Target, an acetyltransferase from Brachyspira: MTIYETKNRDDELIDKLYIIWEKSVRATHLFLKEDDIINISKYVKKYLIEIKHLIIAEMENNIVGFMGIENKKLEMLFLDPEVIGNGIGRKLIQYAAYNYNIEEVSVNEQNTNAYNFYKHIGFEDYKRDEYDELGNNFPIIYMKLKNL

Starting design, a 94-residue minibinder: NPARDAMIIYFVLMRLLERLARLRTRRGFRRLYREVSDAIGRLRQQIESGEGDEEEVDARAEMIEALQLFLRILEREFRRRFGDDDVSDEDDDQ

Structure prediction before any mutation:
């Protein structure tokens, strides 16, 4: 398995990452239709083009996951659903901690799966906002990676 | 920063979709509909008041478009689950 920061974000790469994103989102949001995914995709693709650090995980010349990092914060982490549980997410975070000094992730309080994953990796809660970026009561938990 | 604006919109949409996926009742759907509609209203008022610079105004407008997309998804899922009711109607639990 190879983990690296991409220096070239051509259309072919963005399309491959988008496919991983789509597979992940569809697996967890069964009510979404094709048109919904297309309309959401513009925000994802713009983010993939412009995020400061874009980290790729490959197995046997196939992209199996990616991570986005900006300002020492883990902003995105997506894995092909078929490789979940193989420790790839942990290896991506370890790579990011070593190379980019990531310190922080945020999760919605109600997203217990993501929260439990980050706890298992070694993140600990340090701050909670009761209100999200829109002022709605969707609490956000901020977590720091301990001992790094 | 355009990447940061797109990221914020993305995370807001995904959080709303996750909440929608967990809803079970007409009341829950109608509450979420009102909350998002109120958020749109606050964003529109901020634009109308001239609050912030041009970049901040543009980000609010793009957020409104994204929230309107979410409301369309919510309305469709409500109709699929509950049939003939309009999600925007008041829930009569008085």
């Amino acid at each position: 398995m190879t983990i690296y920061e991409t220096k070239n974000r051509d259309d072919e790469l963005i399309d491959k990452l988008y496919i991983i994103w789509e597979k992940s989102v569809r697996a967890t949001h069964l009510f979404l239709k094709e048109d919904d995914i297309i309309n959401i995709s513009k925000y994802v693709k713009k983010y993939l083009i412009e995020i400061k650090h874009l980290i790729i995980a490959e197995m046997e010349n196939n992209i199996v996951g990616f991570m986005g990092i900006e300002n020492k914060k883990l902003e995105m982490l997506f894995l092909d659903p078929e490789v979940i549980g193989n420790g790839i997410g942990r290896k991506l975070i370890q790579y990011a901690a070593y190379n980019y000094n990531i310190e922080e992730v945020s999760v919605n309080e109600q997203n217990t799966n993501a929260y439990n994953f980050y706890k298992h990796i070694g993140f600990e809660d340090y701050k909670r906002d009761e209100y999200d970026e829109l002022g709605n009561n969707f609490p956000i938990i901020y977590m720091k990676l301990k001992n790094l | 920063n355009p990447a940061r604006d797109a990221m914020i919109i993305y995370f807001v949409l995904m959080r709303l979709l996750e909440r929608l996926a967990r809803l079970r009742t007409r009341r829950g759907f109608r509450r979420l509909y009102r909350e998002v509609s109120d958020a749109i209203g606050r964003l529109r008022q901020q634009i109308e008041s001239g609050e912030g610079d041009e970049e901040e105004v543009d980000a609010r407008a793009e957020m409104i478009e994204a929230l309107q997309l979410f409301l369309r998804i919510l309305e469709r899922e409500f109709r699929r689950r509950f049939g003939d009711d309009d999600v925007s109607d008041e829930d009569d639990d008085q």

The site combines a largely nonpolar surface, including target W21, Y43, V44, Y47 and F78, with several loops. One target loop presents F31 and L32, another the polar Q110 and N111, and a third E133, L134 and F138. The binder lays helix 1 across this site, while its helix 3 runs past target Y43, N39 and D36 to F31, and its helix 2 reaches target L134.

All structures here are generated by modelling, and every effect on binding is computed from them rather than measured. Each variant is compared with the parent, meaning the best design up to that point.

## Variant 1: A39K

A39K, in binder helix 2, is predicted to leave binding about the same. The lysine rests against target L134 just as the alanine does, and its charge finds no partner. Nearby, binder R42 loses its hydrogen bond to the backbone of target L134, with little apparent net cost. The edit is not kept.

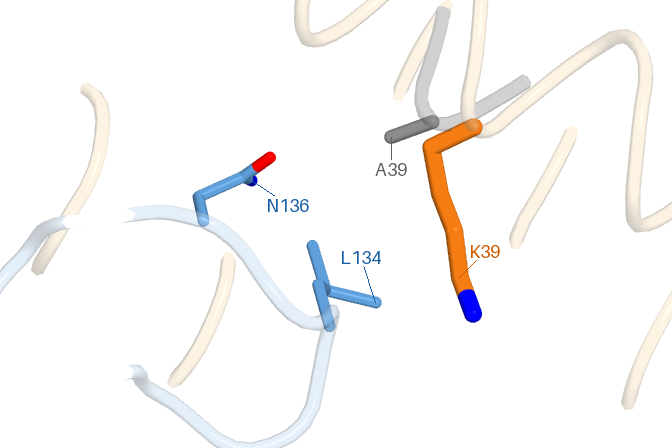
A39K beside target L134 and N136, with the old side chain in gray, the new one in orange and the target's residues in blue. Each close-up shows one of several predicted models, with close polar atoms joined by dashes; the description keeps to bonds found in a majority of the models.

## Variant 2: R15K and A66I

With R15K in helix 1 and A66I in helix 3, the modelled interaction gets weaker. Binder R15 lies against target N108 and I140 and forms a salt bridge with E133. Lysine keeps the charge but not the bridge, and only grazes target V107 and N108.

Binder I66 meets target Y43 as the alanine does, while binder L13 loses its contact with that ring and binder F11 leaves target E75. Either the poorly engaged lysine or crowding by the branched isoleucine could be responsible. The starting design remains the parent.

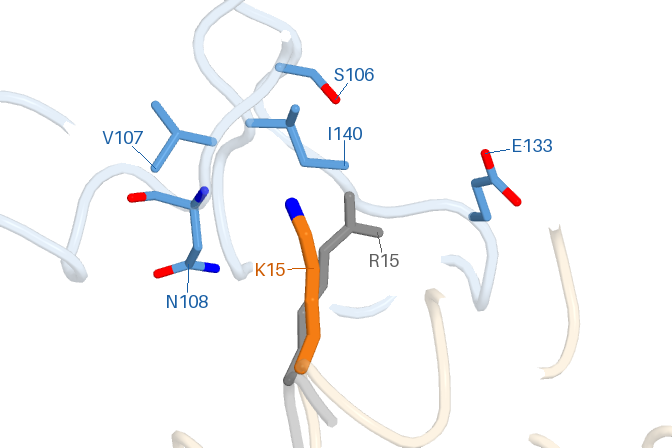
R15K with target V107, N108, E133 and I140.

## Variant 3: L17Y and E18N

The neighboring helix 1 edits L17Y and E18N are predicted to impair binding. The tyrosine keeps the leucine's contacts with target F31 and L32 and also reaches I40. The shorter, neutral asparagine gives up the glutamate's hydrogen bond to target N111 and bonds to H29 instead.

The exchange of polar partners may be a poor one, or the rigid ring may fit this patch less comfortably than leucine. The pair does not distinguish these readings, and both edits are dropped.

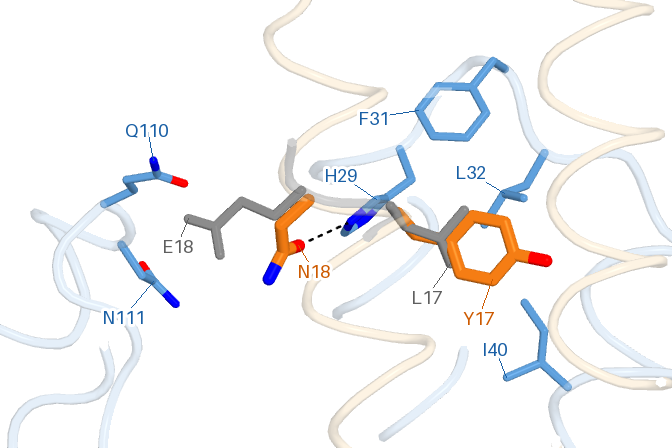
L17Y and E18N among target H29, F31, L32, I40 and N111.

## Variant 4: A6M and E77Q

The variant with A6M in helix 1 and E77Q in helix 3 is predicted to bind better. Binder A6 touches target K46, whereas the longer methionine lies along K42 and Y43. Binder position 77 stays against target F31 but sheds its charge. Both changes make chemical sense, with a flexible nonpolar chain covering a tyrosine and a neutral amide replacing a carboxylate beside a phenylalanine, but neither can be credited alone.

The pose also shifts. Binder A3 gains target K46 and Y47, and binder R4 reaches Y47 too. Binder F11 loses its packing with target E75, and binder R15 loses target I140 and the salt bridge to E133, so that bridge appears dispensable. This variant becomes the parent.

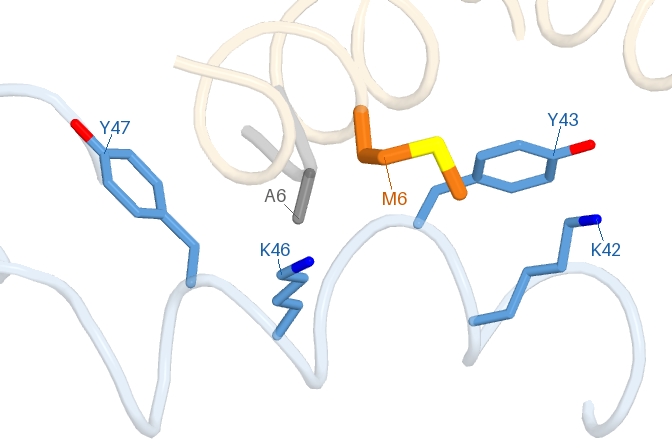
A6M alongside target K42, Y43, K46 and Y47.

## Variant 5: V12A

V12A, in helix 1, is favored by the calculation. In the shifted pose the valine sits against target F138, and alanine keeps that same partner, so the contacts do not explain the gain. A smaller side chain may let the helix settle more easily against the ring, and alanine generally suits a helix better than the β-branched valine. The edit is carried forward.

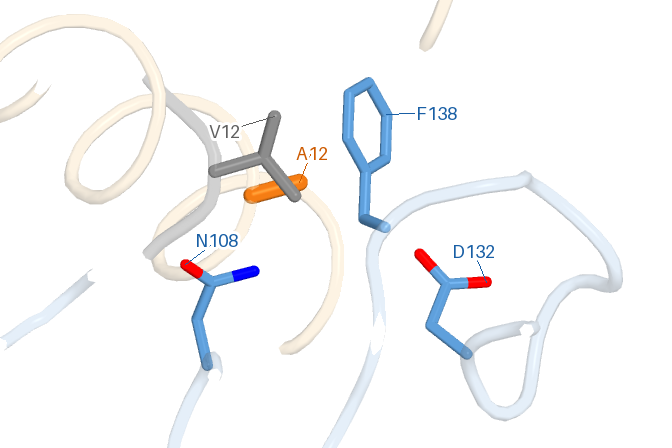
V12A near target N108, D132 and F138.

## Variant 6: M7E and E62D

Together, M7E in helix 1 and E62D in helix 3 are expected to hurt binding badly. Binder M7 nestles among target V44, Y47, M76 and F78. Glutamate retains only Y47 and brings a negative charge close to target E70 and E75. At binder position 62, the shorter aspartate loses the salt bridge to target K42 and merely brushes Y43.

The pose moves, and binder A3 and R4 come away from target Y47. Lost nonpolar packing, charge repulsion and the broken salt bridge probably all contribute, in unknown shares. The parent stands.

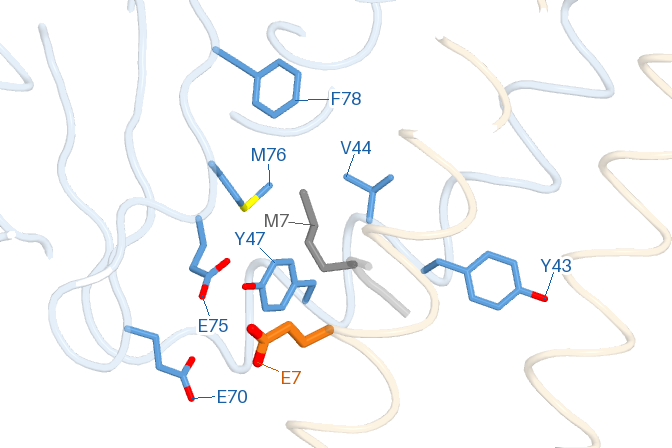
M7E surrounded by target V44, Y47, E70, E75, M76 and F78.

## Variant 7: F11Q

The helix 1 edit F11Q makes little difference to predicted binding. The parent's phenylalanine only skims target E75, and the glutamine is similarly marginal against target N108. Binder M7 loses its contact with target F78 without an evident penalty. The aromatic ring at position 11 seems to do little for the interface in this pose, but replacing it offers no advantage, so F11 stays.

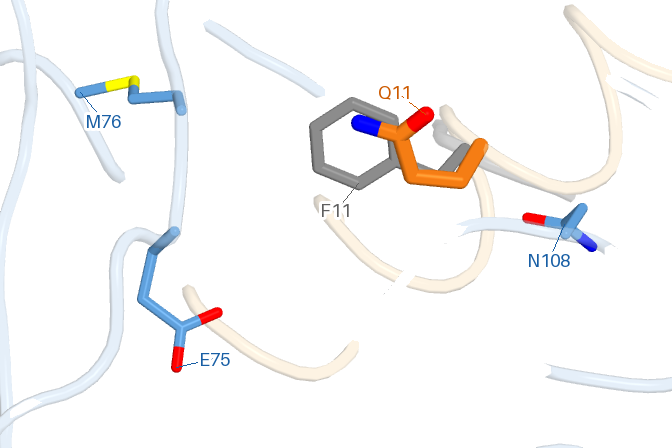
F11Q with target E75, M76 and N108.

## Variant 8: N1I and L17E

The modelled interaction gets much weaker with N1I at the binder's amino terminus and L17E in helix 1. Binder N1 hardly reaches target E70, while the isoleucine makes a backbone hydrogen bond to target K46. The glutamate at position 17 stays against target F31 and hydrogen bonds to H29, but loses the leucine's contact with L32. Elsewhere, binder A3 and R4 leave target Y47.

A likely cost is placing a carboxylate against a nonpolar patch, where a hydrogen bond may not repay the loss of surrounding water. A contribution from N1I cannot be excluded, and neither edit is retained.

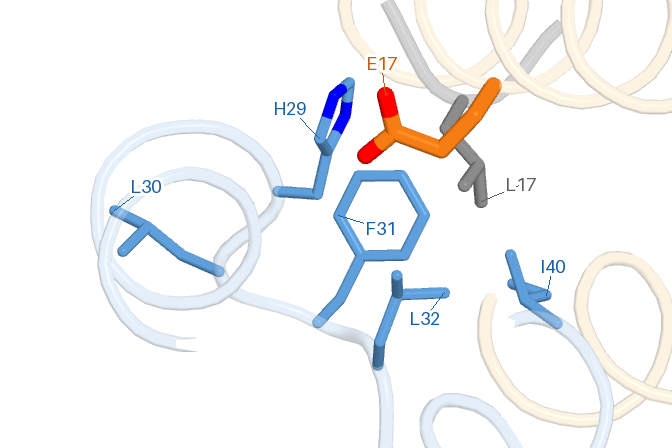
L17E beside target H29, F31, L32 and I40.

## Variant 9: R15S and L69I

R15S in helix 1, paired with L69I in helix 3, is predicted to improve binding. In this parent, binder R15 contacts only target N108 and has no salt bridge to lose. The serine sits against target Q110, and its backbone hydrogen bonds to N111. Further along the helix, binder E18 gains contact with target N111 and a hydrogen bond to the T112 backbone, and binder R22 bonds to target Q110.

Binder I69 keeps target N39 and trades I40 for Y43, which binder L13 no longer touches. The small serine may let helix 1 engage the polar loop more closely, although the isoleucine could also account for the gain. Both edits enter the parent.

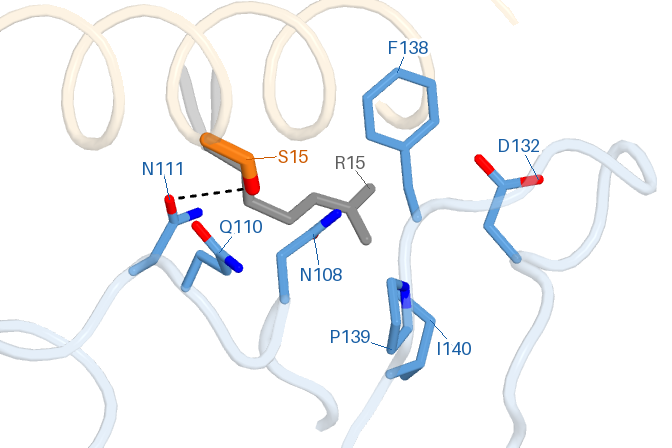
R15S among target N108, Q110, N111, D132 and F138.

## Variant 10: Y10F

Y10F, in helix 1, is disfavored by the calculation. Both rings fit among target W21, I40, Y43, V44 and F78, but phenylalanine lacks the hydroxyl and loses the hydrogen bond to W21. Binder M7 also slips from target V44 and F78, and binder S15 loses its bond to target N111. New hydrogen bonds from binder E18 and R22 do not make up the difference.

Because only the hydroxyl is removed, this is fairly direct evidence that it matters in the model, perhaps by fixing the ring's position. Tyrosine stays.

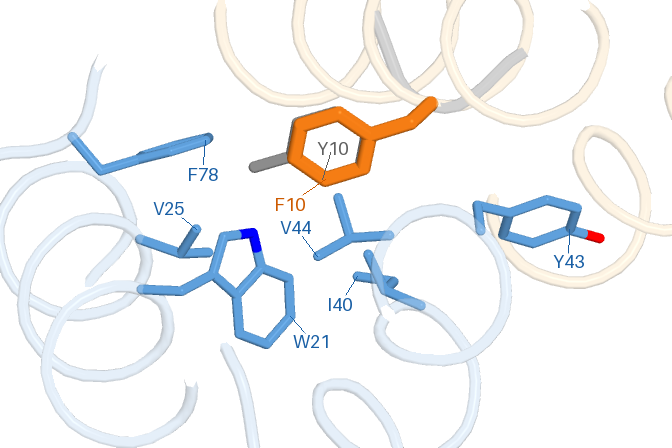
Y10F amid target W21, I40, Y43, V44 and F78.

## Variant 11: A59L

With A59L in helix 3, the design is predicted to bind worse. Alanine already touches target L134, and leucine finds no additional partner. The start of the binder rearranges: its D5 loses target L134 and its R4 loses target Y47, while its first residues pick up target E70, E50 and I51. The extra bulk may disturb how the helices sit around target L134. The edit is set aside.

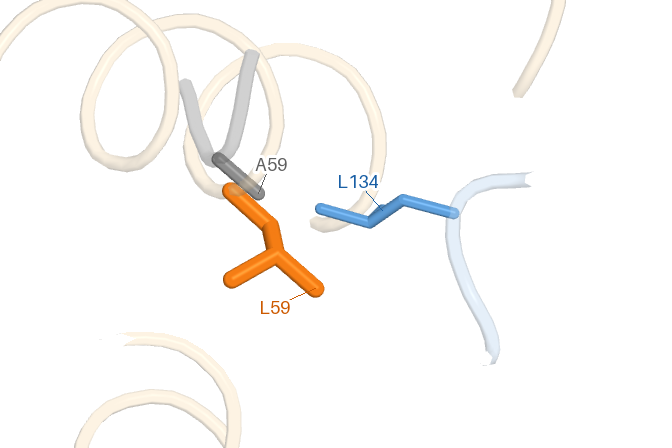
A59L next to target L134.

## Variant 12: R19K and I73Q

R19K in helix 1 and I73Q in helix 3 are predicted to impair binding severely. Lysine preserves the arginine's contact with target Q110. Binder I73 is seated against target F31, L32 and D36, whereas glutamine makes only glancing contact with D35 and D36. At the other end of the site, binder A3 and R4 lose target Y47.

The loss of nonpolar cover over target F31 and L32 is the more plausible cause, though I73Q is not tested alone. The parent is unchanged.

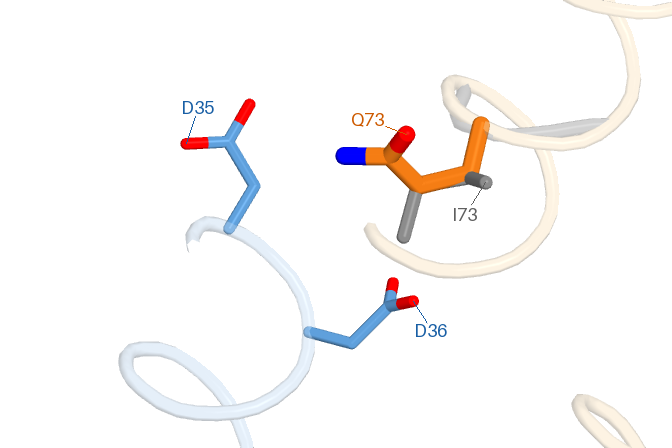
I73Q near target D35 and D36, with the old binder superimposed on the new pose.

## Variant 13: L43M

The calculation is essentially indifferent to L43M in helix 2. Methionine turns the leucine's faint contact with target N136 into a fuller one, while binder I69 loses target Y43. These changes may offset each other, or a nonpolar contact with a polar loop residue may simply be worth little. The parent keeps its leucine.

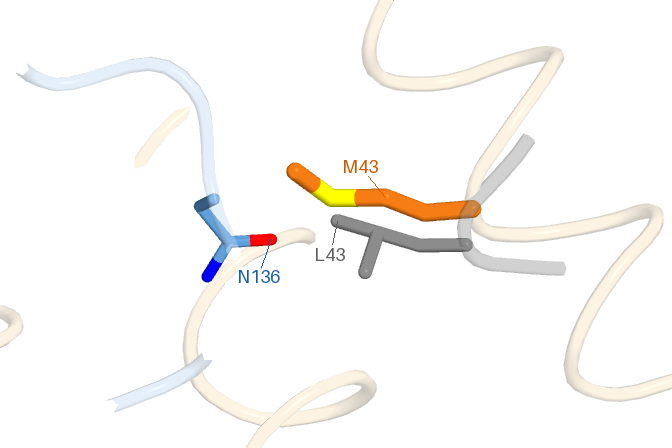
L43M beside target N136.

## Variant 14: R19V

R19V, in helix 1, is expected neither to help nor to hurt appreciably. Valine lies against target Q110 as arginine does, and binder I69 again loses target Y43. The contact at binder position 19 apparently needs neither a positive charge nor a long side chain, which adds to the suspicion that I73Q drives the loss in variant 12. The edit is not adopted.

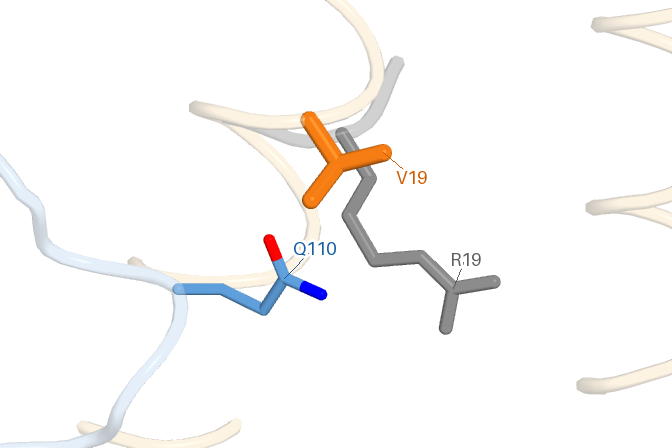
R19V with target Q110.

## Variant 15: A3L and A12L

Enlarging two helix 1 alanines through A3L and A12L makes the modelled interaction weaker. Binder L3 keeps target K46, Y47 and E50 and adds I51. Binder L12 keeps target F138 and gains a backbone hydrogen bond to N108. Between them, however, binder R4 loses target Y47, and binder M7 loses target V44 and F78.

The larger side chains may prop the helix away from its better contacts. That fits the preference for alanine over valine at position 12, but does not establish which leucine is at fault. Both alanines remain.

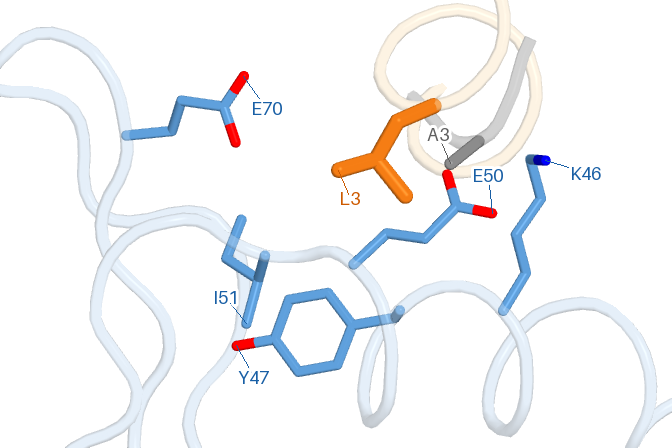
A3L alongside target K46, Y47, E50 and I51.

## Variant 16: R4Y and L13Y

The helix 1 pair R4Y and L13Y is strongly disfavored by the calculation. Binder R4 lies against target Y47 and forms salt bridges with E75 and E133, despite the nearby positive charge of K73. Tyrosine keeps Y47 and hydrogen bonds to E133, but cannot supply the charge pairing.

At position 13, tyrosine retains target I40 and adds Y43. Meanwhile binder M14 loses target I40, binder M7 loses target F78, and binder S15 loses its bond to target N111. Both the missing salt bridges and crowding in the middle of the helix could contribute. Neither edit is kept.

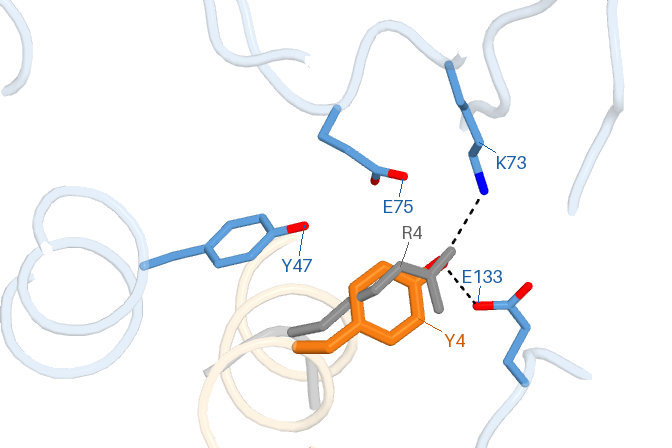
R4Y among target Y47, K73, E75 and E133.

## The resulting design

The best design overall is variant 9, which carries A6M, V12A, R15S, L69I and E77Q. It is predicted to bind far better than the starting design, and its interface is modelled with confidence.

Final sequence: NPARDMMIIYFALMSLLERLARLRTRRGFRRLYREVSDAIGRLRQQIESGEGDEEEVDARAEMIEALQIFLRILERQFRRRFGDDDVSDEDDDQ

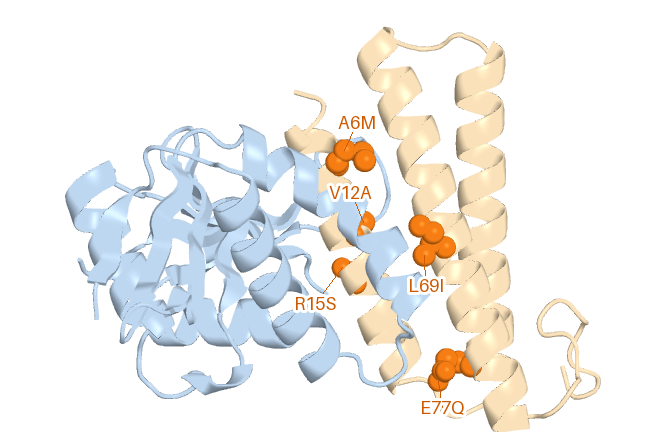
The whole final complex, with the target in pale blue, the binder in pale orange and the side chains that differ from the start as orange spheres.

## What this target wants from a binder

The predictions favor a nonpolar center on helix 1. Binder position 10 is best served by tyrosine, with its ring among the target's hydrophobic residues and its hydroxyl available to target W21. Beside it, binder M7 suits the surface formed by target V44, Y47, M76 and F78. A second patch, target F31 and L32, favors aliphatic side chains such as binder L17 and I73. Variants that put charged or strongly polar residues at binder positions 7, 17 or 73 all fare much worse, although each carries a second edit.

Around these patches, the favored designs pair binder R4 with target E75 and E133, and binder E62 with target K42. Binder S15, E18 and R22 supply hydrogen bonds to the target stretch from Q110 to T112. Methionine at binder position 6 with glutamine at 77 is supported as a pair, as is serine at 15 with isoleucine at 69.

The calculation prefers alanine at binder positions 12 and 59, facing target F138 and L134, and responds little to the single edits at binder positions 11, 19, 39 and 43. It argues against putting charge on the nonpolar patches, removing the hydroxyl of binder Y10, or adding bulk that gains a local contact while loosening the rest of helix 1.